# Nanobody mutants against a Paracoccus phasin family protein

The target was a phasin family protein from Paracoccus.

Target sequence: MVTIRNKMAQLARLAQLKSDLELKRFAAFSTNVEAARQRIEACEEAVARCYASAAPMTLAEARVASAQAGEMSRNAERGRRELQMMLPRFELARQRAAKEFGRANVLESLSGQWDRK

Starting nanobody (VHH), numbered sequentially along the chain: QVQLVESGGGSVQAGGSLRLSCAASGQTLRDLPIGWFRQAPGKEREGVAALIAREGFTYYADSVKGRFTVSLDNAKNTVYLQMNSLKPEDTALYYCAASSRFTGAALRPESYDYWGQGTQVTVSA

A model of the two together, with the target as the first chain:
Amino acid sequence: MVTIRNKMAQLARLAQLKSDLELKRFAAFSTNVEAARQRIEACEEAVARCYASAAPMTLAEARVASAQAGEMSRNAERGRRELQMMLPRFELARQRAAKEFGRANVLESLSGQWDRK
Amino acid sequence: QVQLVESGGGSVQAGGSLRLSCAASGQTLRDLPIGWFRQAPGKEREGVAALIAREGFTYYADSVKGRFTVSLDNAKNTVYLQMNSLKPEDTALYYCAASSRFTGAALRPESYDYWGQGTQVTVSA
């Protein structure tokens, strides 16, 4: 009985360390994905602003607006491609974190049950 | 720095439903592990449900699994605990908690840094 309790406690501690590691790794990926999404959104908003003037434009102003919109559109497209390349690794990191989080919580619950007995 | 305020508690007959709310200020709840806890008179505070990470990891105590659901409303920065099929043994003071760090011990009070004041739930037989 004491040996089983000690083994359960050790397993629970090890599972918690693994889960904490995988959650930290997932949080880093999630931060990177969110930053990428925000950059794309900023580019899309910049495109919208290029054509949102309430006043008539001169020809020179229109050319500048068109060039800026083109640059921001290309940046948004590049950002979307980069995000697509990130998504498989992000999903793998999510799946590992979810697995280890679930396992650690089950073992923690079982370990606490033994401590009460 | 996160401040948490629970609401939505009250009295209900057995078999009824309640939805608790936990509104946060100071930081986005999407970025933090969130837990719901409860404490009945004369008992230790126990974990009920947890919500982790932006993709919505959840974990439930066996005693509430299938009856309770945790969710997040990002726009309102508010976490909800939907409690269905309530039983007299669910009577307790319910707390919302948030952590500054990720941990695998999601239903342990020691994993959480920030706590609300609690909202009372009473379930009549």

No binding was measured, and all structures and outcomes described here are computational predictions.

## The CDR2 and CDR3 loops

The first mutant changed Ala53 to Tyr in the nanobody's CDR2, and it ranked lower than the starting design. The model could not place either version on the target with confidence, so there were no reliable contacts to explain the drop. The starting design remained the running best.

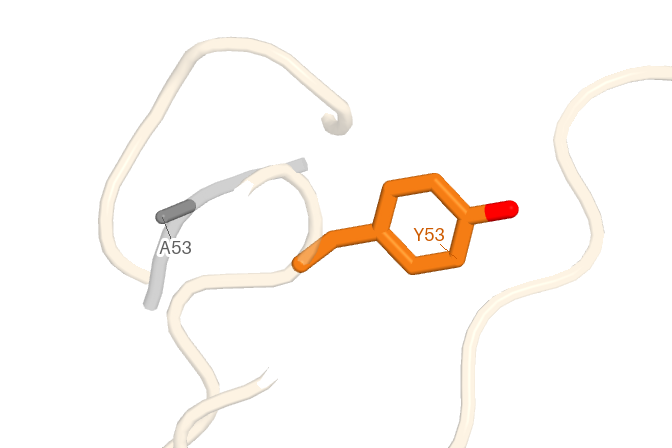
Ala53 to Tyr, with the old binder laid onto the new pose, the old side chain gray and the new one orange; target residues, blue in the close-ups, are too distant to be drawn here. Dashes in these pictures mark polar contacts in a single prediction; some don't hold up in repeat predictions, and the text doesn't count them.

Ala106 to Asp, in CDR3, also ranked lower. The mutation put a negative charge where a small nonpolar side chain had been, but the docking remained uncertain and offered no explanation. Ala106 was kept.

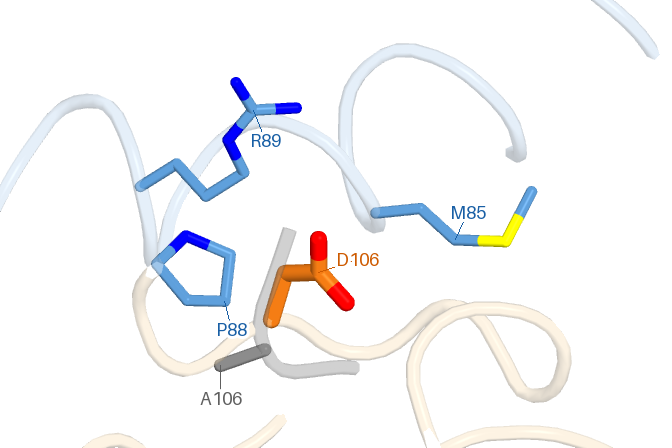
Ala106 to Asp, with the old binder laid onto the new pose, shown with target Met85, Pro88 and Arg89.

The next mutant combined Ile52 to Leu in CDR2 with Ser99 to Gly in CDR3, and it was predicted to bind far better. The nanobody now settled into a defined position on the target's helices, with Leu52 resting against target Leu23 and Phe101, a hydrophobic pair well suited to leucine. Gly99 had no lasting contact with the target, so any effect it had was presumably indirect, perhaps through the shape of CDR3. Both mutations entered the running best.

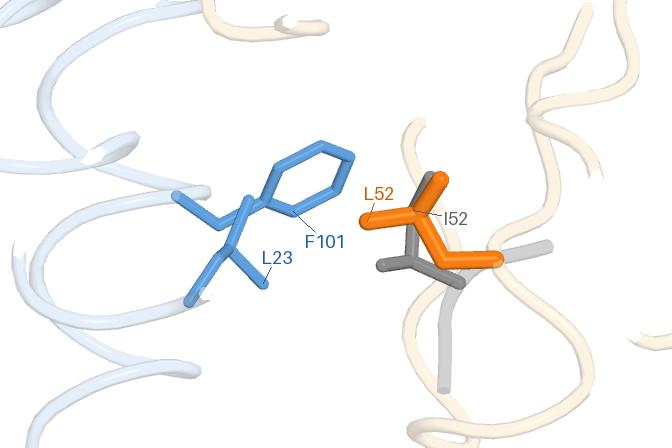
Ile52 to Leu, shown with target Leu23 and Phe101.

Reverting Leu52 to Ile, with Gly99 still in place, gave a lower-ranked mutant. Isoleucine reached the same target Leu23 and Phe101, and the complex even gained salt bridges from nanobody Arg30 and Arg54 to target Glu34, along with a backbone hydrogen bond between nanobody Gly104 and target Asn105. The contacts alone therefore did not explain the loss, though isoleucine branches closer to the backbone and may have fitted less comfortably. Leu52 was retained as the preferred residue. Since this mutant still docked in a defined way, unlike the starting design, Gly99 appeared to have helped too.

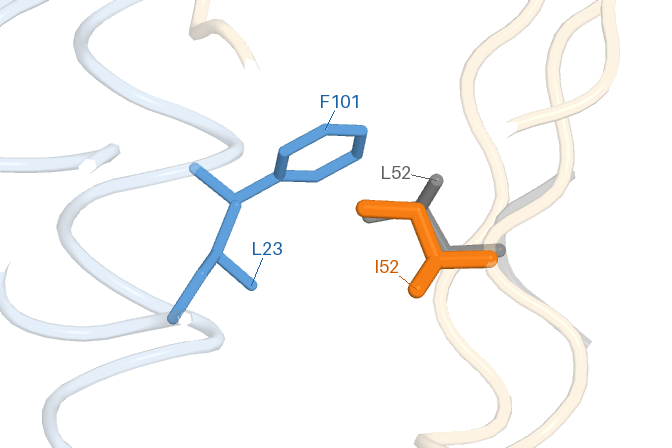
Leu52 to Ile, shown with target Leu23 and Phe101.

## CDR2 and the surface around target Phe101

Tyr59 to Val, in CDR2, was predicted to bind worse than the running best. The tyrosine had lain across target Phe101, Asn105 and Val106, whereas valine touched only Phe101. The shorter side chain was probably unable to span this stretch of helix, and Tyr59 stayed.

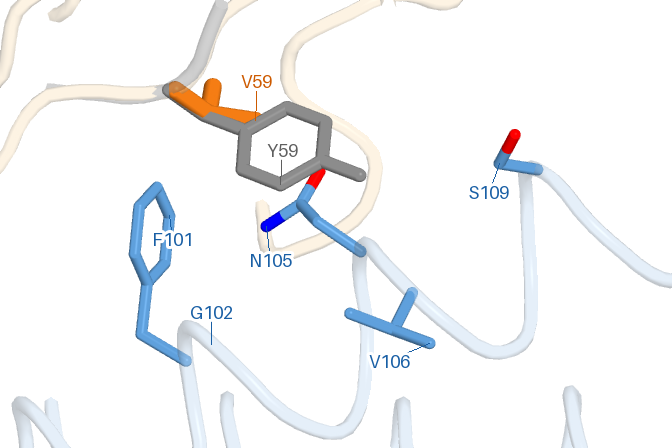
Tyr59 to Val, shown with target Phe101, Gly102, Asn105, Val106 and Ser109.

Tyr59 to Trp, together with Thr103 to Asn in CDR3, ranked far lower. Beforehand, Tyr59 had covered the patch just described, and nanobody Thr103 had only grazed target Leu23, Phe101 and Asn105. Afterwards the nanobody had no dependable placement. The larger tryptophan ring might have crowded the helix, but its effect could not be separated from that of the asparagine, and neither was adopted.

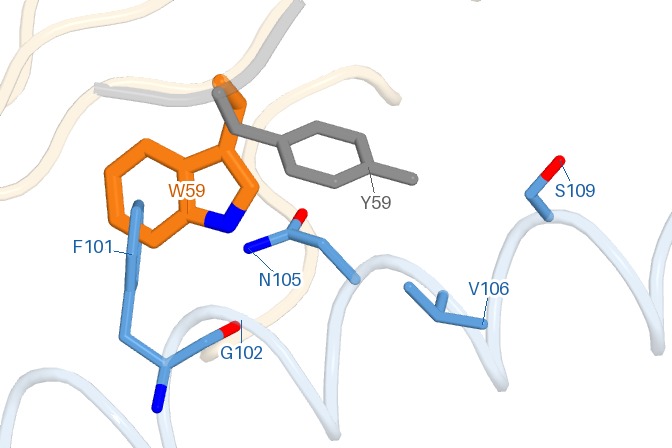
Tyr59 to Trp, with the mutant laid onto the earlier design's pose, shown with target Phe101, Gly102, Asn105, Val106 and Ser109.

Phe57 to Met, also in CDR2, left the ranking essentially unchanged. The phenylalanine had nestled among target Leu23, Arg94, Ala97, Ala98 and Phe101, and methionine preserved these contacts apart from Arg94. This suggested that the site needed hydrophobic bulk more than an aromatic ring as such. With no clear gain, the running best kept Phe57.

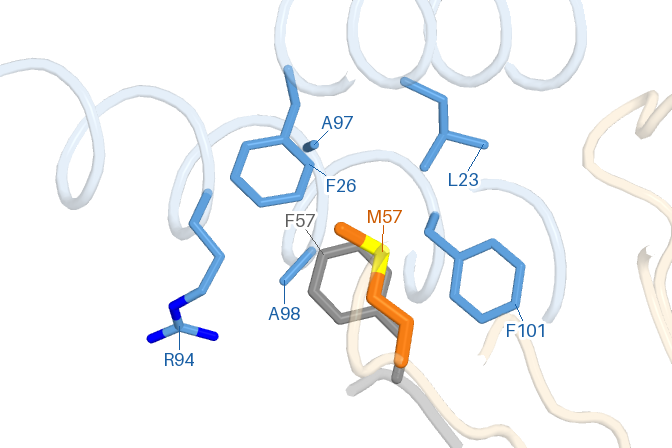
Phe57 to Met, shown with target Leu23, Phe26, Arg94, Ala97, Ala98 and Phe101.

A mutant carrying Phe57 to Asn, Tyr59 to Met and, in CDR3, Phe102 to Gln was predicted to bind far worse. The CDR2 rings had flanked target Phe101, while nanobody Phe102 had leaned on target Gln16. With all of them replaced, the model no longer found a convincing arrangement. A small polar asparagine seemed a poor match for the hydrophobic site around nanobody position 57, although no single mutation could be blamed. The set was discarded.

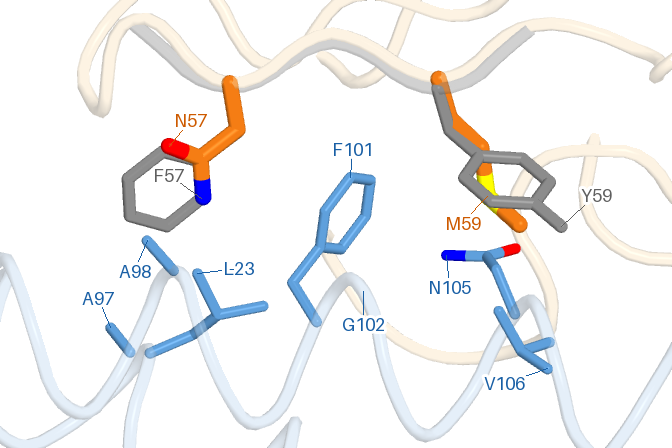
Phe57 to Asn and Tyr59 to Met, with the mutant laid onto the earlier design's pose, shown with target Leu23, Ala97, Ala98, Phe101, Gly102, Asn105 and Val106.

With Leu52 to Phe, the ranking fell sharply. Leucine had sat against target Leu23 and Phe101, but the phenylalanine mutant could not be docked reliably. Taken with the isoleucine result, this implied that hydrophobicity was not enough and that the site was selective about shape, perhaps leaving too little room for a rigid ring. Leu52 remained.

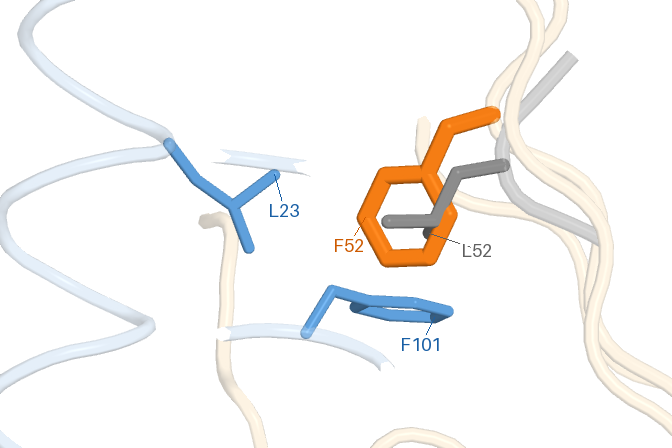
Leu52 to Phe, shown with target Leu23 and Phe101.

## The helix around target Ala27, and CDR1

Glu55 to Leu, in CDR2, was predicted to bind better. The glutamate had pressed against target Leu23 and Phe26, nonpolar neighbors with nothing to offer its charge. Leucine lay against target Phe26 and Ala27, which was probably a better chemical match.

Other contacts shifted as well. Target Asp20 gained a salt bridge with nanobody Arg101 and a hydrogen bond with the backbone of nanobody Gly104. Meanwhile, nanobody Tyr59 lost touch with target Val106, as did nanobody Ala105 with target Glu108. The Leu55 mutant became the running best.

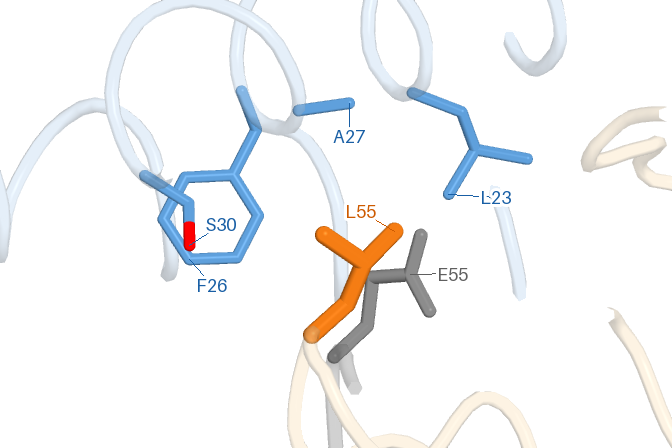
Glu55 to Leu, shown with target Leu23, Phe26, Ala27 and Ser30.

Next door, Arg54 to Met ranked far lower. Arginine had donated a hydrogen bond to target Thr31, which methionine could not replace, and the new side chain lay against target Phe26 instead. Nanobody Leu55 moved off target Ala27 toward Leu23, Ala97 and Ala98, while nanobody Phe57 lost target Leu23 and Phe26. The arginine may thus have helped hold CDR2 in register along the helix, and it was kept.

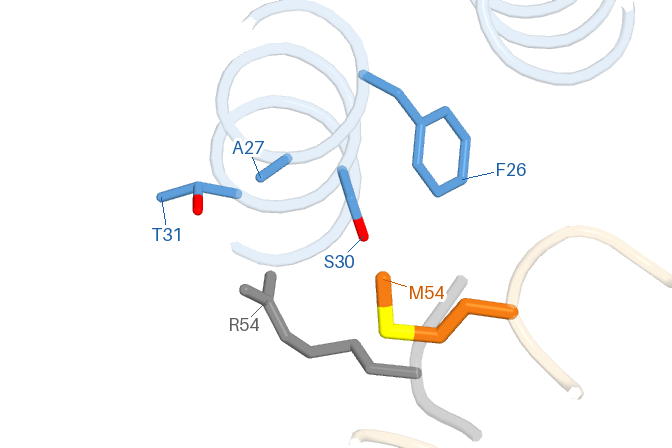
Arg54 to Met, shown with target Phe26, Ala27, Ser30 and Thr31.

In CDR1, Asp31 to Ser, Leu32 to Tyr and Pro33 to Ala were made together, and the mutant ranked higher. None of these positions held a stable contact with the target before or after, and the salt bridge from nanobody Arg101 to target Asp20 disappeared. The contacts did not account for the gain. An effect on the shape of CDR1 or its support of neighboring loops was possible, but could not be assigned to any one mutation. All were carried into the running best.

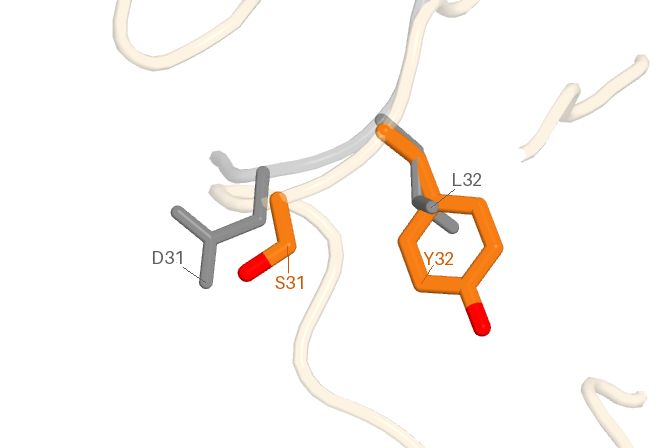
Asp31 to Ser and Leu32 to Tyr, with no target residue near enough to be drawn.

## Around target Asp20, Asn105 and Thr31

Gly104 to Arg, in CDR3, was predicted to bind far worse. The glycine's backbone had formed hydrogen bonds with target Asp20 and Asn105, and with arginine there the nanobody's placement became uncertain. Although acidic target residues lay nearby, such a close backbone approach probably left no room for a long side chain, or depended on a turn that glycine adopts more easily. Gly104 stayed.

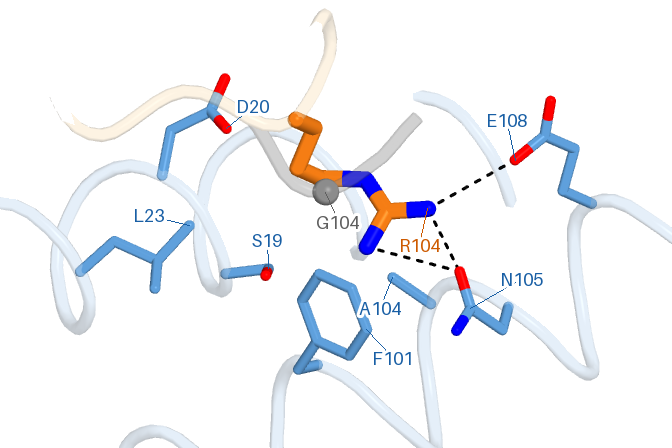
Gly104 to Arg, shown with target Ser19, Asp20, Leu23, Phe101, Ala104, Asn105 and Glu108.

Pairing Tyr59 to Asn with Phe102 to Ile produced a lower ranking. Asn59 kept the tyrosine's contacts with target Phe101 and Asn105 and added a hydrogen bond to the latter. Nanobody Phe102 had by now been resting on target Leu23 and Ala27, whereas Ile102 met Leu23 and Lys24.

Elsewhere, nanobody Leu55 reached target Leu23, and nanobody Asp62 formed a hydrogen bond with target Ser109. However, the backbones of nanobody Gly104 and Ala106 lost their hydrogen bonds to target Asn105, and Ala106 came away from target Phe101. This loosening of CDR3 may have outweighed the new contacts, though either mutation could have caused it. Neither was kept.

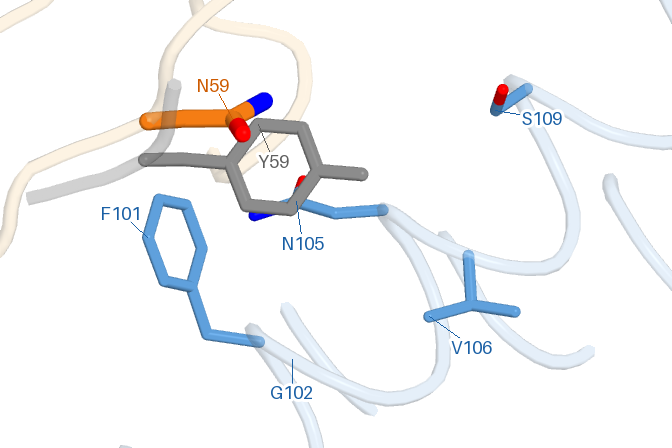
Tyr59 to Asn, shown with target Phe101, Gly102, Asn105, Val106 and Ser109.

Leu52 to Lys with Arg54 to Lys ranked far below the running best. Lys52 retained target Phe101 but lost Leu23, and brought a charge to a hydrophobic site. Arg54 had been hydrogen-bonded to both target Thr31 and the backbone of target Ala27, while Lys54 reached only Thr31.

In CDR3, Thr103 traded its hydrogen bond to target Asp20 for simple packing, and Gly104 lost its bond to target Asn105. New contacts from nanobody Leu55 to target Leu23 and from nanobody Phe102 to target Lys24 evidently did not compensate. Either lysine could have been responsible, and both were dropped.

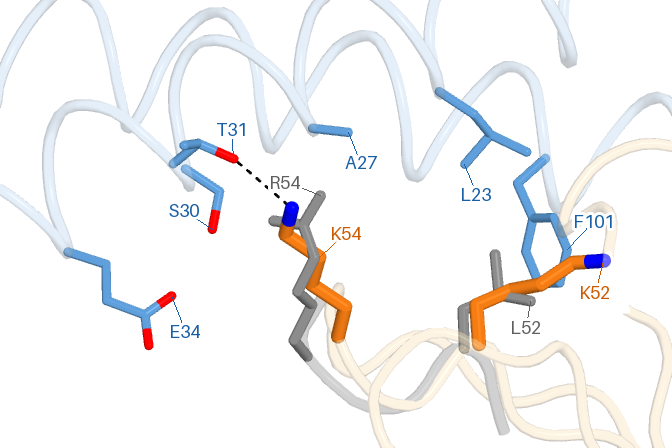
Arg54 to Lys and Leu52 to Lys, shown with target Leu23, Ala27, Ser30, Thr31, Glu34 and Phe101.

Arg54 to Tyr was predicted to bind far worse. The ring merely brushed target Leu23, and the hydrogen bonds to target Thr31 and the Ala27 backbone were gone, as was the one from nanobody Thr103 to target Asp20. Like the methionine and lysine mutants, this suggested that the site favored arginine's long reach and its ability to donate several hydrogen bonds. The running best was unchanged.

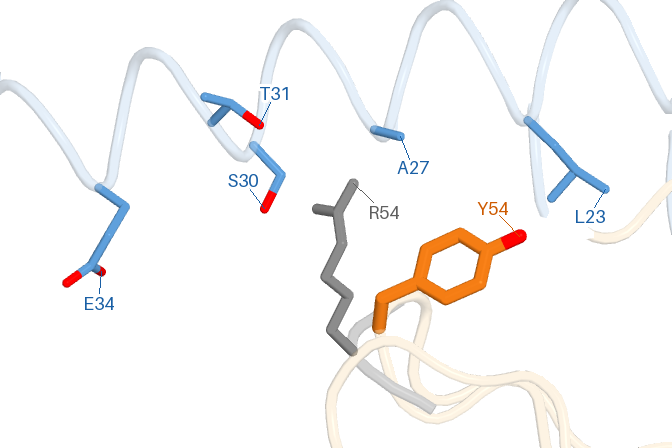
Arg54 to Tyr, shown with target Leu23, Ala27, Ser30, Thr31 and Glu34.

## The whole interface

The best design overall carried Ser31, Tyr32, Ala33, Leu52, Leu55 and Gly99. It was predicted to bind far better than the starting nanobody, although its modelled interface was only moderately certain.

Final sequence: QVQLVESGGGSVQAGGSLRLSCAASGQTLRSYAIGWFRQAPGKEREGVAALLARLGFTYYADSVKGRFTVSLDNAKNTVYLQMNSLKPEDTALYYCAAGSRFTGAALRPESYDYWGQGTQVTVSA

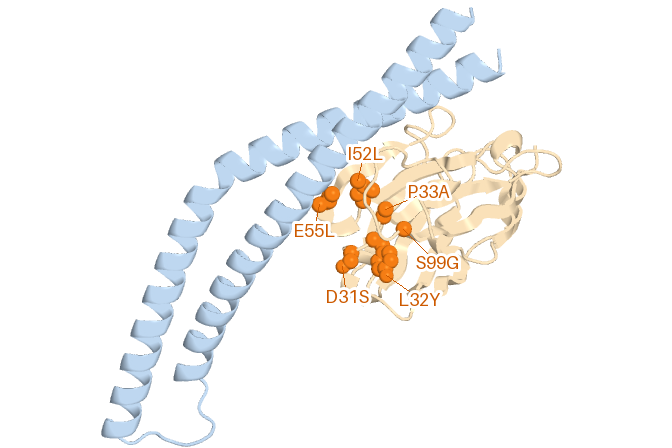
The final complex, with the target pale blue, the nanobody pale orange and the side chains that differ from the start shown as orange spheres.

The predictions favored hydrophobic cover for the helical surface formed by target Leu23, Phe26, Ala27, Ala97, Ala98 and Phe101. On the nanobody, that meant leucine specifically at 52, leucine over glutamate at 55, and phenylalanine or methionine at 57. Tyr59 covered target Phe101 and Asn105, and nanobody Phe102 covered target Leu23 and Ala27.

Polar contacts bordered this core. Nanobody Arg54 bonded to target Thr31 and the Ala27 backbone, while Thr103 and the backbone of CDR3 residues 104 to 106 engaged target Gln16, Asp20 and Asn105. Salt bridges joined nanobody Arg30 to target Glu34 and nanobody Arg108 to target Glu108, though neither arginine was tested by mutation. Away from the target, the predictions favored keeping Gly99 and the new CDR1 residues as a group.

They argued against a ring or early branching at nanobody position 52, charge in the hydrophobic core, a short side chain at 59, replacing Arg54, and adding bulk at Gly104. Extra hydrogen bonds or salt bridges did not by themselves make a design rank higher.